Sequence changes in a minibinder against an Hcp1 family type VI secretion system effector

The target is an Hcp1 family type VI secretion system effector.

Target sequence: MRTHDSFLKLKNIKGQSKHKKAEDQIELVGWRWGVQNASSSSTAAGLSVGKAVPDELTFVHDYDTASTALMMACAKGTHIDDGKLTVFVAGEGQQEYLTVTLKGVMVTSVKHSTTEEGLLQETVTLAFHDIEFEHKALDDKGKPQASSKCGWNVKSTEVR

Starting binder sequence: GFYVYMNFQSGVDPALAFRIAALALTYFQDPGAISFAELLARARRLVAASGADYDLEIRREDDGSLDVELRVRDDRGRERSFRARFTDLDQ

The two are predicted to dock like this:
Amino acid sequence: MRTHDSFLKLKNIKGQSKHKKAEDQIELVGWRWGVQNASSSSTAAGLSVGKAVPDELTFVHDYDTASTALMMACAKGTHIDDGKLTVFVAGEGQQEYLTVTLKGVMVTSVKHSTTEEGLLQETVTLAFHDIEFEHKALDDKGKPQASSKCGWNVKSTEVR
Amino acid sequence: GFYVYMNFQSGVDPALAFRIAALALTYFQDPGAISFAELLARARRLVAASGADYDLEIRREDDGSLDVELRVRDDRGRERSFRARFTDLDQ
């Protein structure tokens, strides 16, 4: 049985998740993301803050009820208002550990592959106008202590 | 500047993965603060404390990049991984 720790909610696109805290979301096999900071600095003039350049977010999921909608959204260039990727930690209570909130989302790529068992998987790439990470710190007993957020707006290049 | 990249597969403990990634980033941004040997020692202690059978690799590449890989087998015996890469773009 496959264990799923990560789920993606895209507005108006339903997956097959039965997870109590992620019902109808897309169950993720994995996801990846990166960000480049091209900052430069001069010690004589002070530090210049460079612009962060985020990658598009890429996820992998097994072919499911969301697949047709994802392919159509890609083909039509459909605007998706909101997306939320949630990562749960293992253990009792199904604690949220990390959330990634996306705004102004578009599906830019859908690619198919098969597993060694012959099951169909999709690799899907999302562009966005805004991305925000929220991390929930845990104490030594696994209870939430505090949260921290960071994010930026791609069009304005605002970092928060 | 620099580039930060992460690739997360379900099945890897996300708290462990991000703690190691944060430690690696701290080393990468200021290698004078802790040595590479100290980075490895701290990361290995985090893996040991997890109580699960993870393989951890942290490598310095010829181009100055720092690569982190954390691997575990899932309930079906499949290998799952978390990978992170930190690259100095000024090189």

All structures and effects of sequence changes described here are computed predictions, not measurements.

The first variant is F2->W, in the binder's first strand. F2 packs against target N37 and shares a backbone hydrogen bond with it. The variant is a better predicted binder and becomes the best design so far. W2 keeps these contacts and also reaches target V35, so the larger indole ring probably helps by covering more of the target strand. Elsewhere, binder M6 gains packing on target W33 and binder Y5 and S10 gain hydrogen bonds, while binder F18 loses its packing on target Y97.

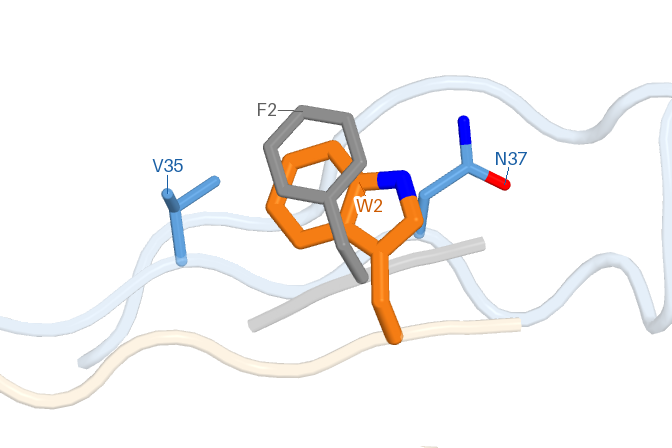
F2->W beside target V35 and N37, with the old side chain in gray, the new one in orange and target residues in blue. The close-ups each come from a single predicted structure, whose polar contacts are dashed; only those that persist from model to model count as bonds in the text.

Y3->W replaces the neighboring tyrosine, which lies against target G34, V35, Q36 and D55 and hydrogen-bonds to D55. The predicted effect is strongly negative, and no reliable complex is obtained. Tryptophan is bulkier and lacks the hydroxyl, so it may fit this site poorly.

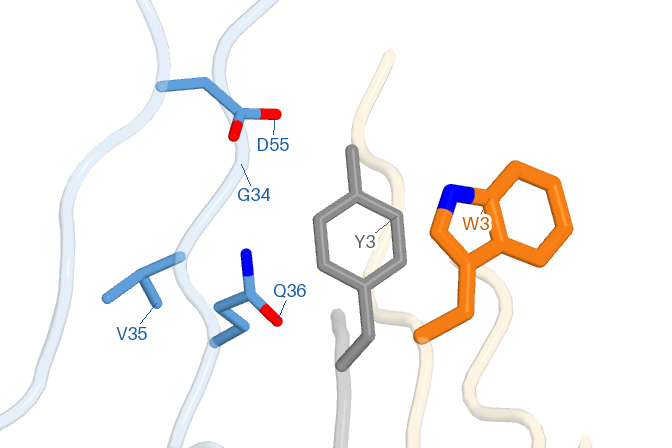
Y3->W overlaid on the earlier pose, with target G34, V35, Q36 and D55.

In F8->N + G11->S + V72->Y, binder F8 starts out packed on target W31 and paired with its backbone. G11, in the following loop, bonds to the backbone of target H4, and V72, in the third strand, has no stable target contact. This is a much poorer predicted binder, with an uncertain position on the target. Losing the aromatic ring or the flexible glycine could be responsible, but the effects cannot be separated.

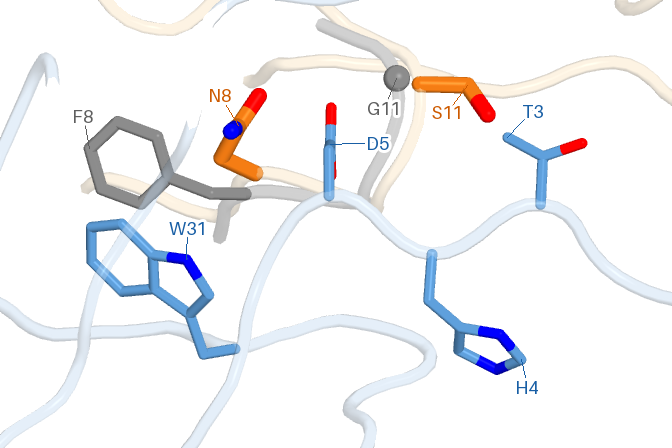
F8->N + G11->S with target T3, H4, D5 and W31.

W2->N + Y3->W + F8->G changes the first-strand aromatics that cover target V35 and N37, the patch around D55, and W31, respectively. The predicted effect is strongly negative, with no dependable binding mode. Y3->W does this on its own, so the variant says little about the other replacements.

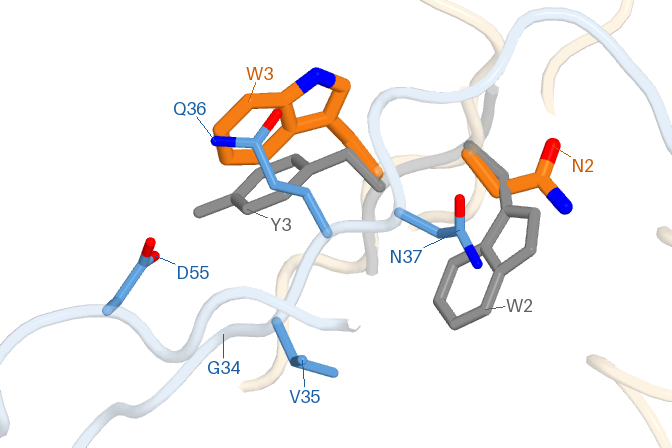
W2->N + Y3->W overlaid on the earlier pose, with target G34 through N37 and D55.

The next variant is V4->S + G11->N + D90->L. Binder V4 and G11 make backbone hydrogen bonds to target V35 and H4, and D90, near the binder's end, only grazes target S40. A much poorer predicted binder results, and it cannot be placed reliably. Serine favors strands less than valine does, and a side chain at position 11 may crowd the loop, though neither idea is tested alone.

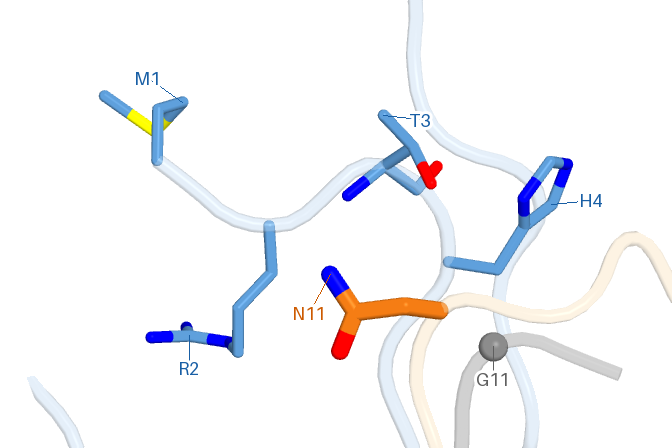
G11->N with target M1, R2, T3 and H4.

F8->M + R73->L + D90->E replaces the binder ring on target W31, along with residues that only brush target M1 and S40. The predicted effect is strongly negative, and the complex is unresolved. F8 has the most substantial contact of the three, which suggests, without proving, that flexible methionine is a poor substitute for its flat ring.

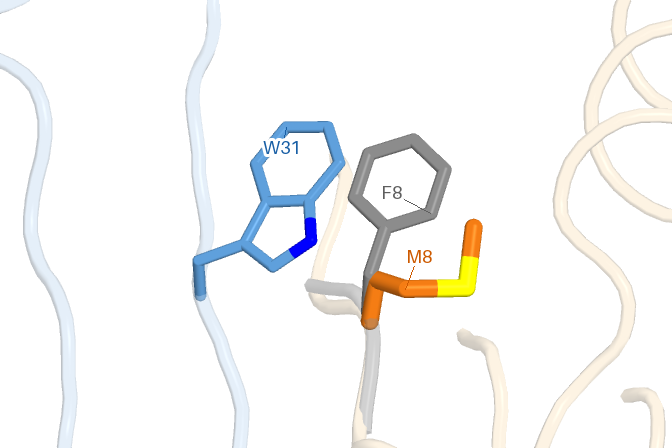
F8->M with target W31.

N7->D places a negative charge at a first-strand position that rests against target R32. The variant is a poorer predicted binder. D7 still packs on R32 but forms no salt bridge, and binder D13 loses its packing on target Y97. In this setting the aspartate may pay for shedding water without gaining a charge pair.

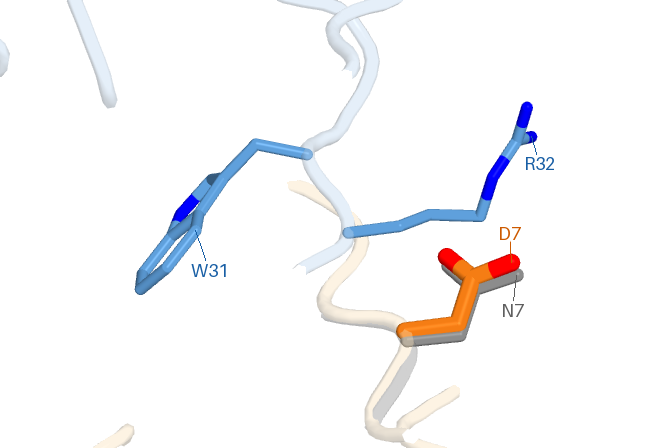
N7->D with target W31 and R32.

F18->M lies in the binder's first helix, where the phenyl ring now sits against target W31 and F133. The predicted effect is negative. M18 loses those contacts and makes only a glancing one with target L98. A slender chain probably fills this aromatic site less well than a ring.

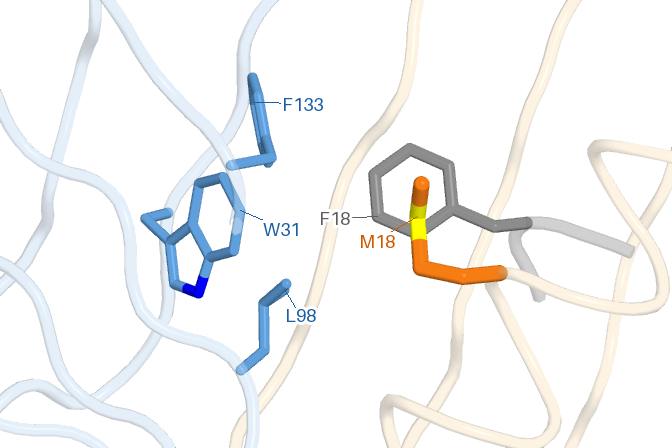
F18->M with target W31, L98 and F133.

Y3->L + Q9->R + D13->G alters the tyrosine bonded to target D55, a strand residue in marginal contact with target V29 and G30, and a loop aspartate. That aspartate, binder D13, packs on target H4 and Y97 and hydrogen-bonds to Y97. The variant is a much poorer predicted binder with no settled pose. Neither leucine nor glycine can supply the original side-chain hydrogen bond, and either loss could contribute.

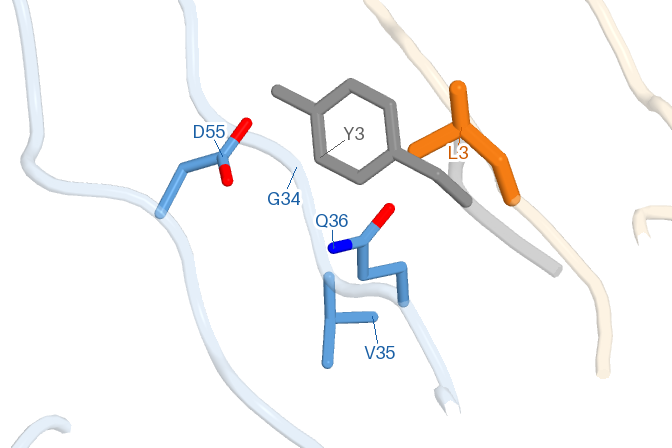
Y3->L with target G34, V35, Q36 and D55.

W2->F + V4->I + L89->A restores the starting residue beside target V35 and N37, enlarges the valine paired with V35, and trims a loop leucine that packs on target Q36. The predicted effect is strongly negative, leaving the binding mode uncertain. Reduced cover over this part of the target strand is a plausible cause, although the individual contributions are unknown.

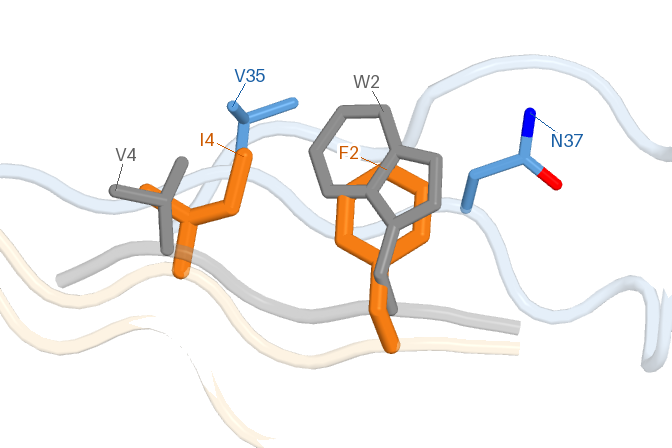
W2->F + V4->I overlaid on the earlier pose, with target V35 and N37.

W2->H + A52->D + Y54->T combines a replacement over target V35 and N37 with changes to binder loop residues that make no lasting target contact. This variant is a much poorer predicted binder and yields no trustworthy complex. Histidine offers a smaller, more polar surface than tryptophan, but the loop changes could also disturb the binder's fold.

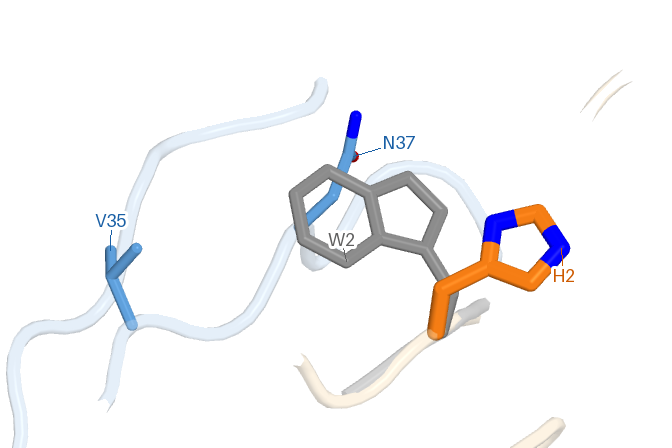
W2->H with target V35 and N37.

Y3->L + Q9->M + D13->F returns to the binder residues that bond to target D55, skim V29 and G30, and bond to Y97, respectively. The predicted effect is strongly negative, again without a reliable pose. Nonpolar groups at positions 3 and 13 apparently do not make up for the lost polar contacts. Because Y3->L is present here too, the importance of D13 remains unsettled.

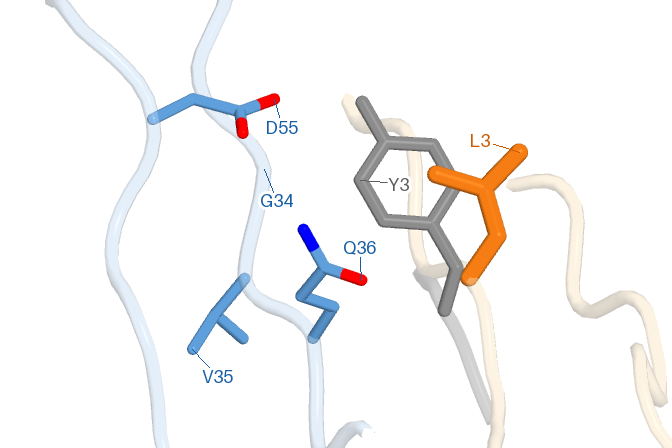
Y3->L overlaid on the earlier pose, with target G34, V35, Q36 and D55.

In N7->D + A15->V + V72->I, binder N7 rests on target R32, A15 in the first helix packs on target Y97 and H135, and V72 has no persistent target contact. The variant is a much better predicted binder and becomes the best design so far, with all three replacements carried forward. D7 now forms a salt bridge with R32, while binder Y5 loses its hydrogen bond to that arginine. V15 meets the same rings as alanine did, perhaps more snugly, and I72 still makes no steady contact. Since N7->D alone is unfavorable in the predictions, the gain appears to need V15, I72 or both.

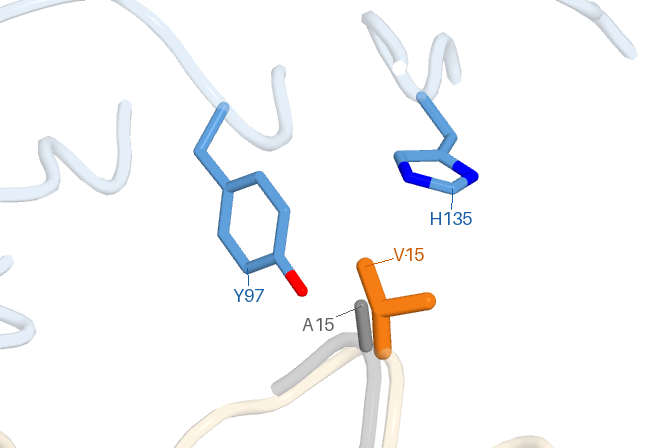
A15->V with target Y97 and H135.

F8->H + A52->R + D90->A changes the binder ring on target W31, a loop residue without stable contact, and a residue that grazes target S39 and S40. The predicted effect is strongly negative. H8 keeps its packing and backbone bond with W31 and adds a hydrogen bond to target D5, while R52 and A90 lightly touch target M1 and S40. Binder M6 shifts from target W33 to W31, and F18 gains packing on target Y97. Binder S10 bonds to target D5, but its side chain lets go of S6 and V29. The polar ring may disturb this region more than its new bond repays, though it is not tested alone.

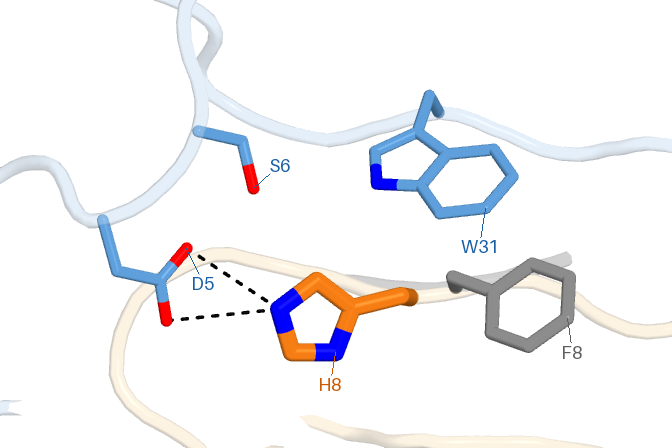
F8->H with target D5, S6 and W31.

S10->W replaces a binder loop serine that hydrogen-bonds to target S6 and to the backbone of L28 and V29. It gives a much poorer predicted binder with no clear docking position. Tryptophan is probably too large for this polar niche and cannot reproduce the hydroxyl's bonds.

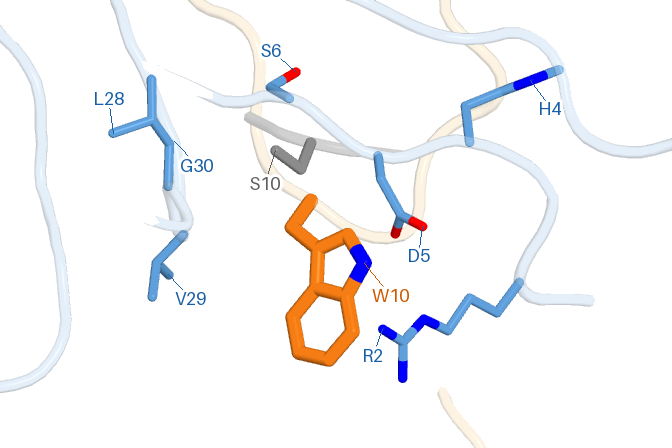
S10->W with target R2, H4, D5, S6, L28, V29 and G30.

D7->N + F18->Y + A52->P alters the salt-bridge partner of target R32, the ring against target W31 and F133, and a loop residue without steady contact. The predicted effect is strongly negative. N7 packs on R32 without the salt bridge, Y18 retains the aromatic contacts, and P52 gains none. The lost charge pair is the visible difference, but a partly buried hydroxyl or a stiffer loop could also matter.

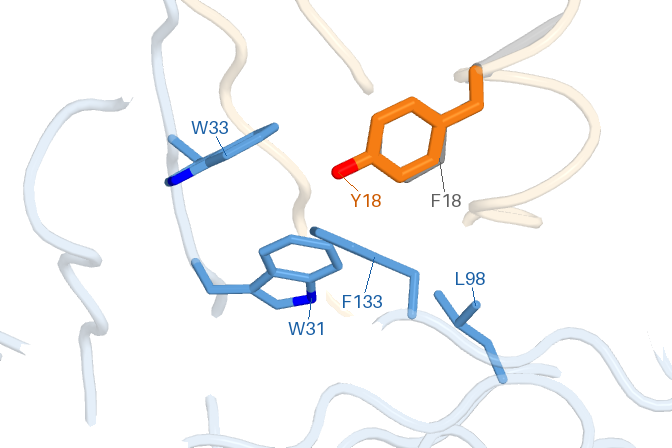
F18->Y with target W31, W33, L98 and F133.

W2->F + V4->I + D7->S acts on the first strand, where W2 now spans target V35, Q36 and N37, V4 pairs with V35, and D7 bridges to R32. This is a much poorer predicted binder. The backbone bonds at positions 2 and 4 survive, but F2 packs only on N37 and S7 hardly reaches target W31 and R32. Binder M6 loses target W33 and the S10 side chain loses S6 and V29, although binder F18 gains Y97 and L98. Backbone pairing alone seems unable to offset the lost side-chain contacts.

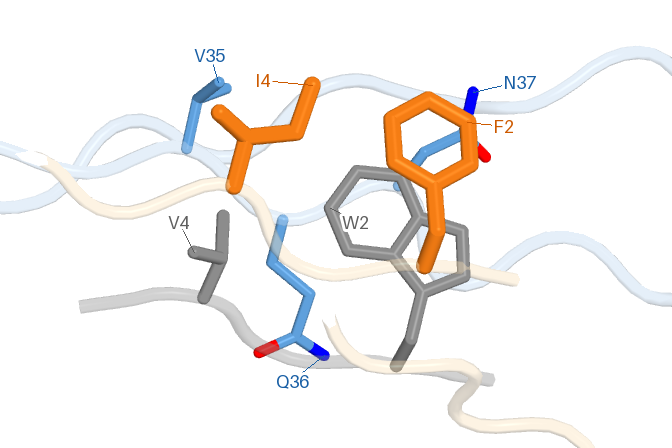
W2->F + V4->I with target V35, Q36 and N37.

The best design overall carries F2->W + N7->D + A15->V + V72->I. It is a much better predicted binder than the starting design, and its interface is modelled with confidence.

Final binder sequence: GWYVYMDFQSGVDPVLAFRIAALALTYFQDPGAISFAELLARARRLVAASGADYDLEIRREDDGSLDVELRIRDDRGRERSFRARFTDLDQ

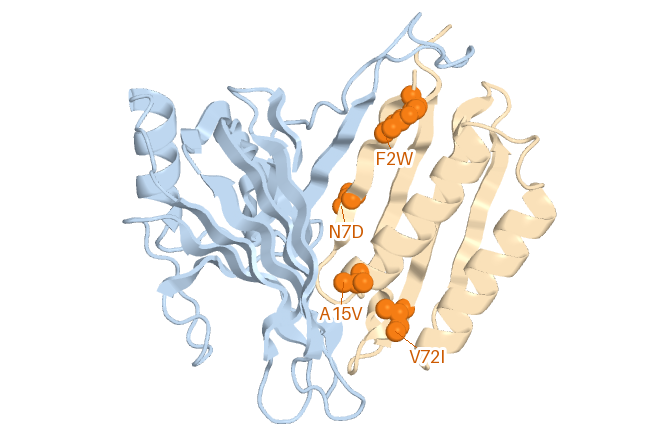
The final complex, with the target in pale blue, the binder in pale orange and side chains that differ from the start as orange spheres.

For this target, the predictions favor a binder strand that pairs with the backbone from V29 to S39, backed by a helix against the aromatic patch of W31, Y97, F133 and H135. Single replacements support tryptophan at binder position 2 over target V35 to N37, tyrosine at 3 toward D55, a small hydrogen-bonding serine at 10, and phenylalanine at 18 against W31 and F133. Aspartate at 7, facing target R32, is favored only in combination, here with valine at 15 and isoleucine at 72. Evidence for keeping binder V4, F8, G11, D13 and L89 is weaker, since they are changed only alongside other residues. The predictions disfavor tryptophan at 3 or 10, methionine at 18 and, less certainly, smaller side chains at 2 or a polar or flexible substitute for the ring at 8.